# Nanobody designs against a Flavobacteriales blue copper domain protein

The target was a blue (type 1) copper domain-containing protein from unclassified Flavobacteriales.

Target sequence: MKRLLLLFIPLMFFFSCEKEKSNSEEEVSSTITHTIFAGNFYYDPPSITINQGEEIRWINDGGLHDVNGEINSLTNMPFDNPETFNSPSTSIVGDEIYRHTFNAPGFYNYDCSVGGHALNGMTATITVVAVD

Starting nanobody, numbered sequentially along the chain: EVQLVESGGGLVQTGDSLRLSCAASGSTSGIKVMAWFRQAPGKQRELVARVFRSGTLDYADFAKVRFTISRDTAKQTVYLQMSSLRPEDTAVYYCAVPSSSDAYWGQGTQVTVSS

Predicted complex (target, then binder):
Amino acid sequence: MKRLLLLFIPLMFFFSCEKEKSNSEEEVSSTITHTIFAGNFYYDPPSITINQGEEIRWINDGGLHDVNGEINSLTNMPFDNPETFNSPSTSIVGDEIYRHTFNAPGFYNYDCSVGGHALNGMTATITVVAVD
Amino acid sequence: EVQLVESGGGLVQTGDSLRLSCAASGSTSGIKVMAWFRQAPGKQRELVARVFRSGTLDYADFAKVRFTISRDTAKQTVYLQMSSLRPEDTAVYYCAVPSSSDAYWGQGTQVTVSS
């Protein structure tokens, strides 16, 4: 009893699809890092478009801030972003708060989760454009 | 310290236009962004539009088509031109400038849009 018949089914179907093997999942490593400044009560720029695989870093420009791409601080509901991302907070001016490489194309919303900041307008968006 | 004075509110009809002004005075050289917010009765305060020192403009979705923010840097004054006003635009409109721990707010100007 060779179990040959059970392997036949997986081999036939999955290996037909293997023409496009996972070689395409090798993500293009970004050499481009974009800078966003976080201050009271803004991200600057408040809207940015980047290519898939590029990186963003956030630099503290004054005040206590984080980068919150998970739970919308105004609604307490998920942002429904293509990827979730979030940082610890920092208040050290000139320090990097966070950096993140964006691999999933689409539209992202984020805010500062430190109390009252999103209500004061500390919200922003990222558009990640798919690359070939 | 920054002082903010809003003006230009009033009672108008649906479809009318209105121009709000906010003049900033005091220690204004460090102002990085000037913003308009609004608060309707029983609602949370919301951003309408803002202008950064760089000249970048940012609008809430509801404002993108009907409202225009502009800045006179020499006067440290920001304007909100509102067009095609609707009853749901009825609110107190506030000018805001960030500080180190919170924001400076004006007293607000009432905009009332009748149907």
């Amino acid at each position: 009893m060779k179990r040959l018949l059970l392997l036949f089914i997986p081999l036939m179907f999955f290996f037909s699809c293997e023409k496009e093997k996972s070689n395409s999942e090798e993500e293009v490593s970004s050499t481009i890092t974009h800078t966003i400044f976080a201050g009271n009560f803004y991200y600057d720029p408040p809207s940015i478009t980047i290519n898939q695989g590029e990186e963003i870093r956030w630099i503290n420009d004054g005040g206590l801030h984080d980068v919150n791409g998970e739970i919308n601080s105004l609604t307490n509901m998920p942002f429904d972003n293509p990827e979730t991302f979030n940082s610890p907070s920092t208040s050290i001016v000139g320090d990097e708060i966070y950096r993140h490489t964006f691999n999933a194309p689409g539209f992202y919303n984020y805010d500062c989760s430190v109390g009252g900041h999103a209500l004061n307008g500390m919200t922003a968006t990222i558009t990640v454009v798919a690359v070939d | 310290e920054v002082q903010l004075v809003e003006s230009g509110g009033g009672l108008v009809q649906t479809g009318d236009s209105l121009r709000l002004s906010c003049a900033a005075s005091g220690s204004t050289s460090g102002i990085k962004v000037m913003a308009w917010f609004r608060q309707a009765p029983g609602k949370q305060r919301e951003l309408v539009a803002r202008v950064f020192r760089s000249g970048t403009l940012d609008y809430a979705d509801f404002a993108k088509v009907r409202f225009t923010i502009s800045r006179d840097t020499a006067k440290q004054t920001v304007y909100l031109q509102m067009s095609s006003l609707r009853p749901e635009d009825t609110a107190v409109y506030y000018c805001a400038v960030p500080s180190s721990s919170d924001a400076y707010w004006g007293q607000g100007t009432q905009v009332t849009v009748s149907s």

All structures and binding effects described here, however plausible, were computed rather than measured.

## Design 1: p.Asp58Ser + p.Ser101Gln

With p.Asp58Ser + p.Ser101Gln, the binder was predicted to hold the target less firmly than the starting design, the first incumbent. Asp58 in CDR2 had rested against target Pro46, while Ser101 in CDR3 had grazed target Asn40 and Phe41. The variant could not be placed reliably, and neither replacement could be blamed individually.

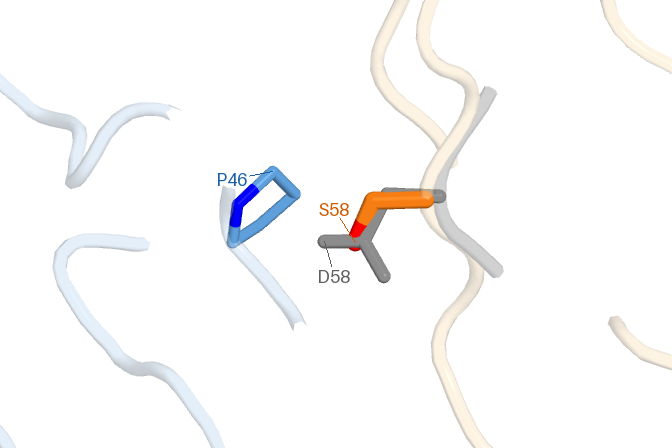
Close-up of p.Asp58Ser beside target Pro46, with the old side chain gray, the new one orange and target residues blue. The close-ups each come from a single predicted structure, whose polar contacts are dashed; the text follows the consensus of the predictions, so the two can differ.

## Design 2: p.Thr56Leu + p.Asp102Glu

What p.Thr56Leu + p.Asp102Glu did was leave predicted binding about as it was. In CDR2, Thr56 had lain against target Pro46, and the longer leucine reached Pro45 too. In CDR3, Asp102 had brushed target Phe41 and Asn120, whereas glutamate brushed only Phe41. The extra nonpolar contact came with no net gain, and the incumbent stayed.

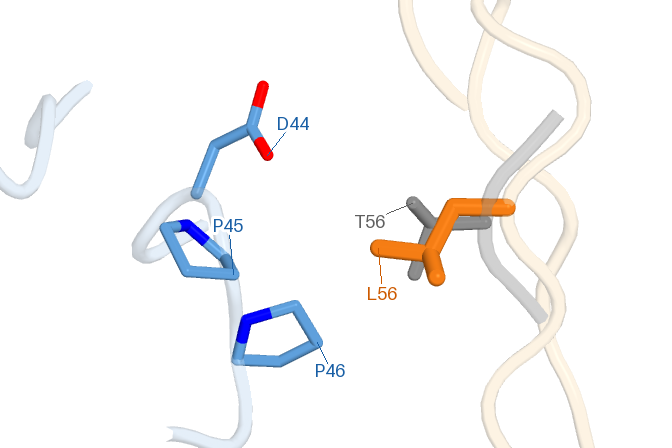
Close-up of p.Thr56Leu with target Asp44, Pro45 and Pro46.

## Design 3: p.Asp102Leu

Once p.Asp102Leu was made, the modelled interaction was undermined, and the replacement was dropped. No dependable pose emerged, and Asp102's faint contacts with target Phe41 and Asn120 did not explain the loss. Since glutamate had been tolerated in design 2, this peripheral position may prefer an acidic or polar side chain.

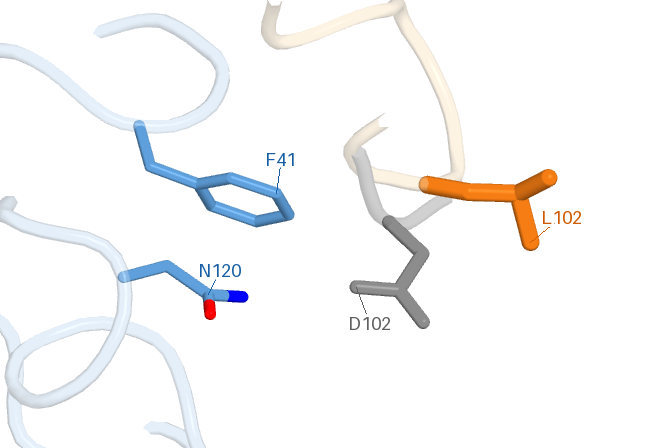
Close-up of p.Asp102Leu with target Phe41 and Asn120.

## Design 4: p.Val33Lys

With p.Val33Lys, the binder was expected to grip less firmly than the incumbent. Val33 in CDR1 had sat against target Tyr42, and the lysine variant had no well-defined position on the target. A long, charged side chain was probably a poor substitute for a compact hydrophobic one against that ring.

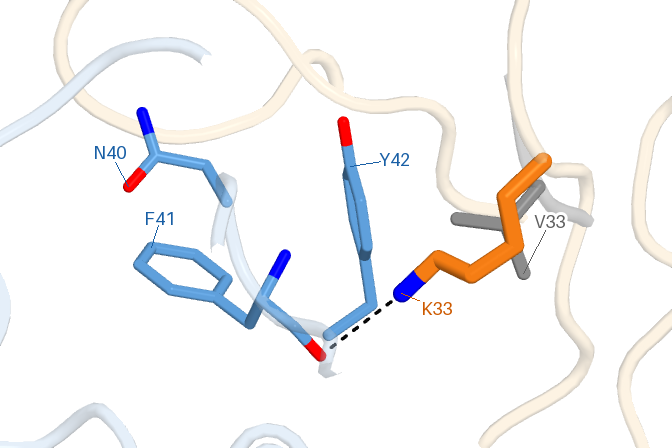
Close-up of p.Val33Lys with target Asn40, Phe41 and Tyr42.

## Design 5: p.Arg50Ser + p.Pro98Leu

The effect of p.Arg50Ser + p.Pro98Leu was to reduce predicted binding, so the incumbent stood. Arg50 in CDR2 had hydrogen-bonded to the target backbone at Phe41, Gly121 and Thr123, and Pro98 in CDR3 had leaned on target Asn40. The variant's pose was uncertain. Serine was probably too short to reach those backbone groups, but the leucine may also have contributed.

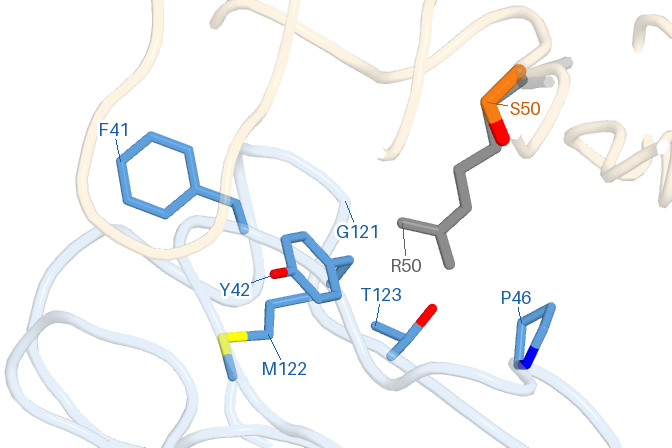
Close-up of p.Arg50Ser with target residues including Phe41, Gly121 and Thr123.

## Design 6: p.Phe52Trp

Once p.Phe52Trp was made, the predicted interaction was weaker than the incumbent's, and the design was set aside. Phe52 in CDR2 had spanned target Tyr42 and Asp44, on a strand, and Pro46 in the following loop. Tryptophan kept the aromatic character but gave no trustworthy pose, perhaps because its double ring was too large.

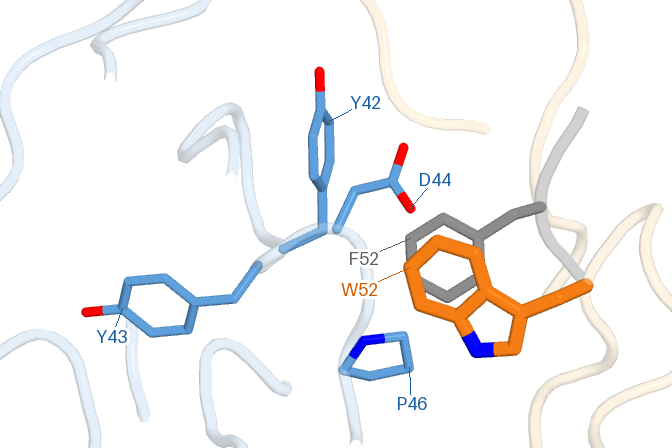
Close-up of p.Phe52Trp with target Tyr42, Tyr43, Asp44 and Pro46.

## Design 7: p.Phe52Gly + p.Asp102Glu

With p.Phe52Gly + p.Asp102Glu, the binder held the target less firmly in the model and could not be positioned with confidence. Glycine removed the ring that had covered target Tyr42, Asp44 and Pro46. It was the likelier cause, since Glu102 had appeared without net harm in design 2. Neither replacement was kept.

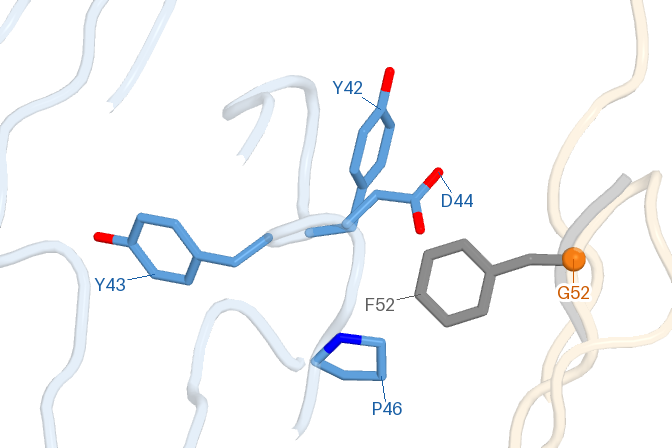
Close-up of p.Phe52Gly with target Tyr42, Tyr43, Asp44 and Pro46, the variant laid onto the earlier design's pose.

## Design 8: p.Phe52Ala

What p.Phe52Ala did was lower computed binding, leaving the incumbent in place. The pose was again unresolved, this time with no second replacement involved. A methyl group presumably could not cover target Tyr42, Asp44 and Pro46 as the phenyl ring had. Alongside the tryptophan result, this suggested a site with a narrow tolerance for size.

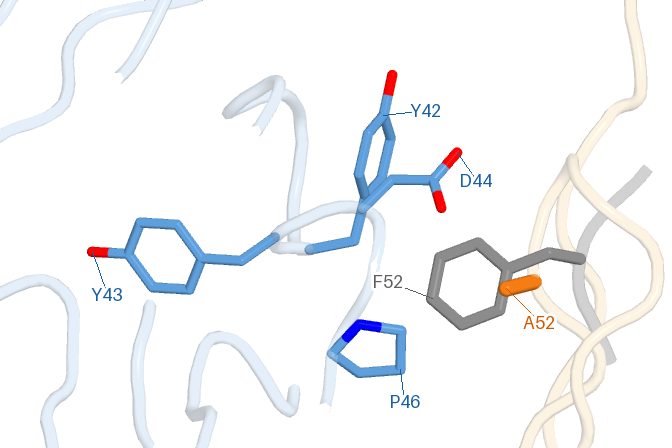
Close-up of p.Phe52Ala with target Tyr42, Tyr43, Asp44 and Pro46, the variant laid onto the earlier design's pose.

## Design 9: p.Thr28Ile + p.Ser100Gly

Once p.Thr28Ile + p.Ser100Gly were made, the predicted interaction was strengthened, and this design became the incumbent. Position 28 in CDR1 had no lasting target contact as either residue. In CDR3, Gly100 kept the backbone hydrogen bond that Ser100 had made to target Asn40, while binder Ser99 lost its own. The contacts did not account for the gain. Glycine may have let the loop adopt a more comfortable conformation, but the two replacements were never separated.

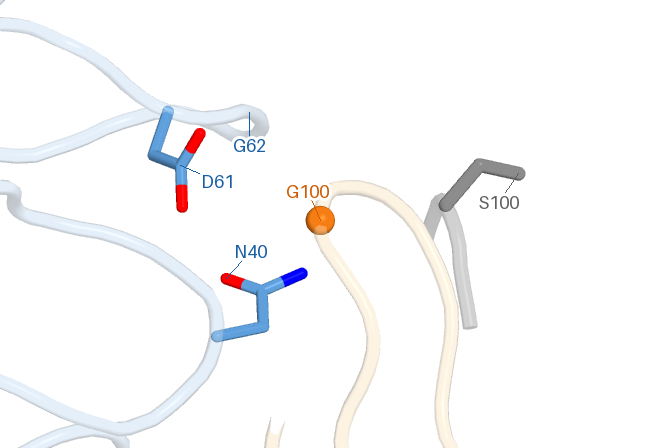
Close-up of p.Ser100Gly with target Asn40, Asp61 and Gly62, the old binder laid onto the new pose.

## Design 10: p.Arg50Pro

With p.Arg50Pro, the binder was predicted to hold the target far less firmly, and the replacement was discarded. In the new incumbent, Arg50 had hydrogen-bonded to the backbone of target Gly121. The proline variant yielded no reliable complex. Proline cannot donate a hydrogen bond, and its constrained backbone may also have distorted the start of CDR2.

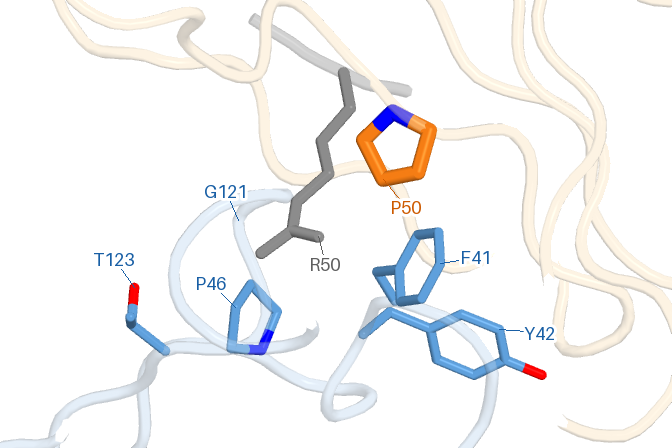
Close-up of p.Arg50Pro with target residues including Phe41, Gly121 and Thr123.

## Design 11: p.Lys32Phe + p.Ser101Ile

What p.Lys32Phe + p.Ser101Ile did was sharply reduce predicted binding, so the incumbent stayed. Lys32 in CDR1 had formed a salt bridge with target Asp61, while Ser101 had only skimmed target Asn40. The variant's placement was unclear. Losing the charge pair was a plausible cause, although the branched isoleucine could also have disturbed CDR3.

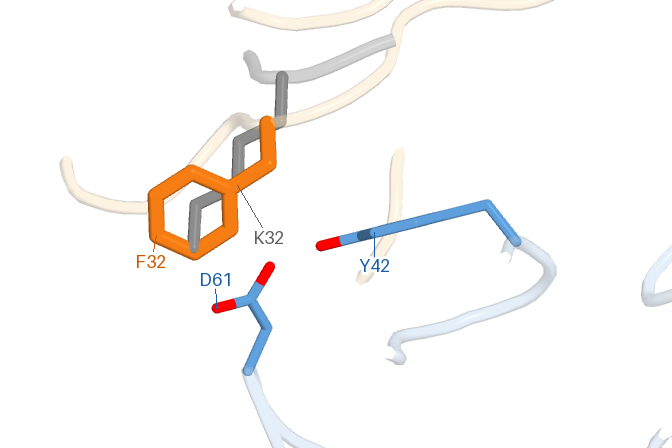
Close-up of p.Lys32Phe with target Tyr42 and Asp61.

## Design 12: p.Phe52Asn

Once p.Phe52Asn was made, the computed interaction was severely undermined, and Phe52 was retained. No credible pose was obtained. A small polar amide probably could not reproduce the broad, flat contact with target Tyr42, Asp44 and Pro46, in keeping with the earlier losses from smaller residues here.

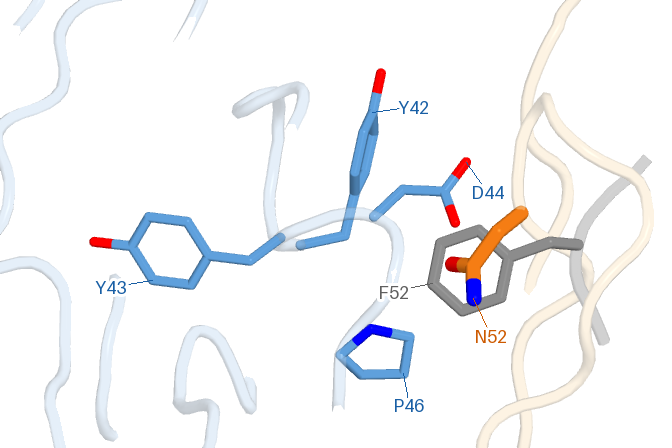
Close-up of p.Phe52Asn with target Tyr42, Tyr43, Asp44 and Pro46.

## Design 13: p.Arg50His

With p.Arg50His, the binder was predicted to hold the target about as firmly as the incumbent, which was kept. Histidine hydrogen-bonded to the backbone of target Phe41, where arginine had bonded to Gly121. Elsewhere, binder Leu47 settled against target Gly121 and binder Pro98 against target Tyr42. Given the serine and proline variants, position 50 seemed to need a hydrogen-bonding side chain with enough reach, though not necessarily arginine.

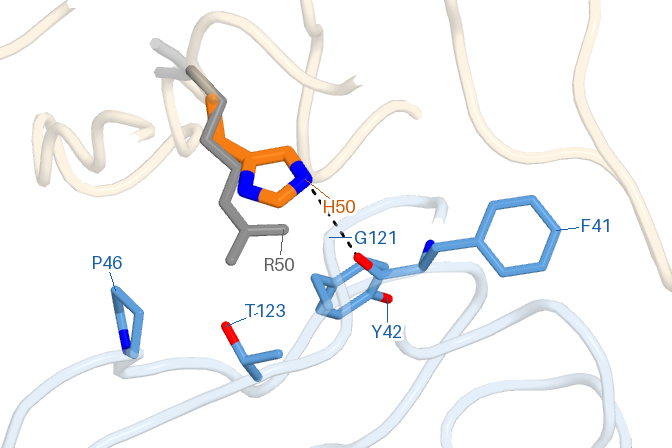
Close-up of p.Arg50His with target residues including Phe41, Gly121 and Thr123.

## Design 14: p.Ser99Thr

What p.Ser99Thr did was boost predicted binding greatly, making this design the incumbent. Like the serine before it, Thr99 in CDR3 made only glancing contact with target Asn40. Its neighbors gained contacts, however: binder Pro98 came against target Tyr42, and binder Ser101 formed a backbone hydrogen bond to target Asn40. Threonine's branching restricts backbone motion, so it may have steadied CDR3 in a shape that suited the target loop.

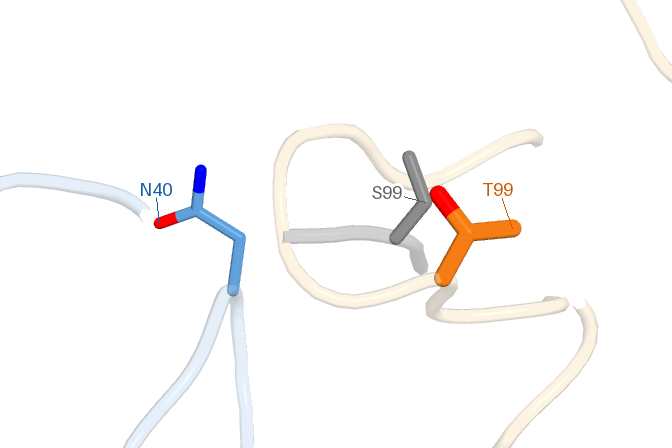
Close-up of p.Ser99Thr with target Asn40.

## Design 15: p.Pro98Phe

Once p.Pro98Phe was made, the modelled interaction was much stronger, and this design took over as incumbent. Pro98 had rested on target Tyr42, whereas phenylalanine lay against Asn40 and Phe41. Its ring probably buried more of that loop, offering a flat face to the amide and an aromatic partner to Phe41. Leucine here had been tried only with p.Arg50Ser, so whether aromaticity was essential remained open.

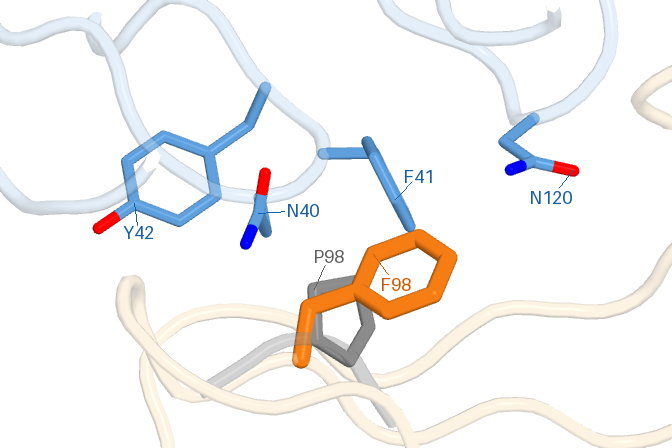
Close-up of p.Pro98Phe with target Asn40, Phe41, Tyr42 and Asn120.

## Design 16: p.Lys32Asp

With p.Lys32Asp, the binder's predicted hold on the target was far weaker, and the incumbent stood. Lys32 had lain along target Tyr42 and formed a salt bridge with Asp61. Aspartate kept contact with Tyr42 and added a hydrogen bond to it, but brought a negative charge close to Asp61. Exchanging attraction for repulsion apparently outweighed the new bond, consistent with the loss when lysine was removed in design 11.

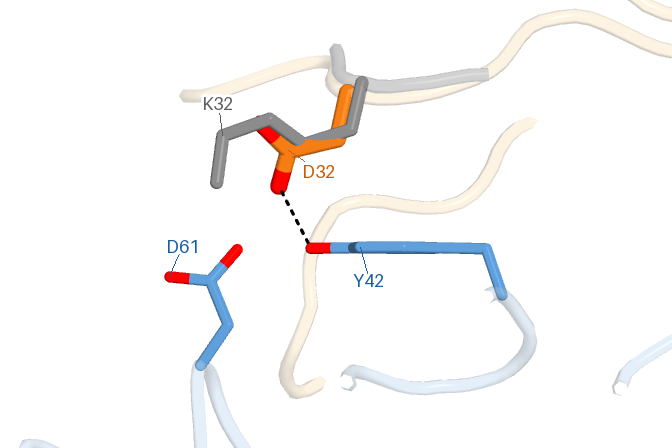
Close-up of p.Lys32Asp with target Tyr42 and Asp61.

## Design 17: p.Gly100Glu

The effect of p.Gly100Glu was to reduce computed binding, and it was not carried forward. Glu100 kept glycine's backbone-to-backbone hydrogen bond with target Asn40, but its side chain pressed against target Asp61. Repulsion between the two carboxylates was the likely cost, echoing the result at position 32.

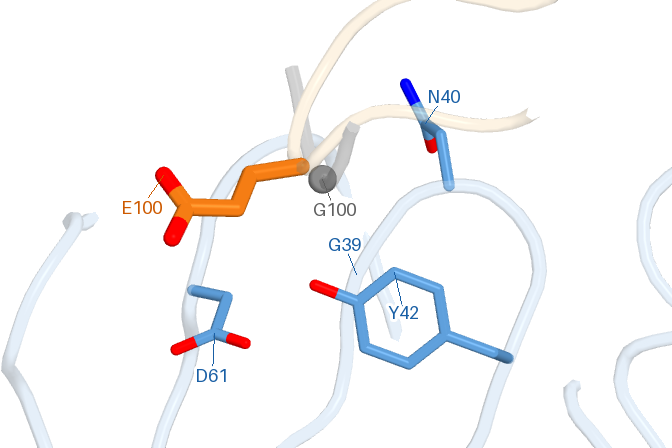
Close-up of p.Gly100Glu with target Gly39, Asn40, Tyr42 and Asp61.

## The final design

Design 15 was the best overall, carrying p.Thr28Ile + p.Pro98Phe + p.Ser99Thr + p.Ser100Gly. It was predicted to bind far better than the starting nanobody, and its interface was modelled with confidence.

Final sequence: EVQLVESGGGLVQTGDSLRLSCAASGSISGIKVMAWFRQAPGKQRELVARVFRSGTLDYADFAKVRFTISRDTAKQTVYLQMSSLRPEDTAVYYCAVFTGSDAYWGQGTQVTVSS

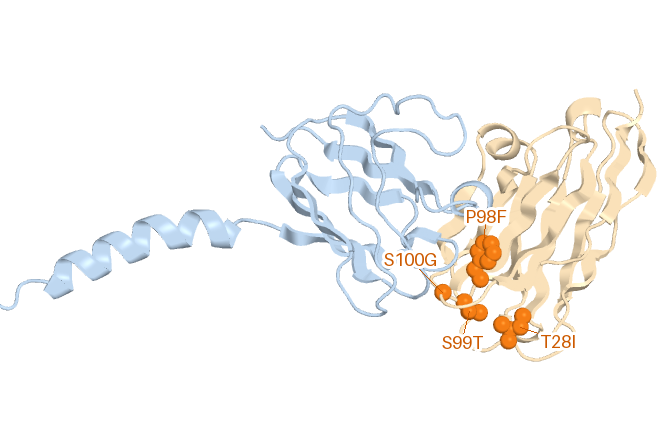
The whole final complex, with the target pale blue, the binder pale orange and side chains that differ from the start as orange spheres.

## What this target wants from a binder

The predictions favored a CDR3 fitted closely to the target's Asn40 and Phe41 loop. Binder Phe98 covered both residues, Ala103 touched Phe41, and the backbones of Gly100 and Ser101 hydrogen-bonded to Asn40. Threonine was preferred to serine at position 99, apparently for its effect on loop shape. The largest predicted gains came from this stretch, while the contribution of Ile28 remained unknown.

Near target Asp61, the models favored lysine at binder position 32 and penalized acidic residues at 32 and 100. Against target Tyr42, they preferred compact valine to lysine at position 33. Across target Tyr42, Asp44 and Pro46, phenylalanine at position 52 outperformed every alternative tried, larger or smaller. Position 50 appeared to need a side chain able to hydrogen-bond to the target backbone, with arginine and histidine about equal and proline strongly disfavored. Leucine at 56 and glutamate at 102 were tolerated together, whereas leucine at 102 was disfavored.

The binder's framework completed the modelled interface, with Phe37, Gln44, Arg45 and Trp105 meeting target Leu119, Asn120 and Gly121. Those positions were never varied, so their preferences remained untested.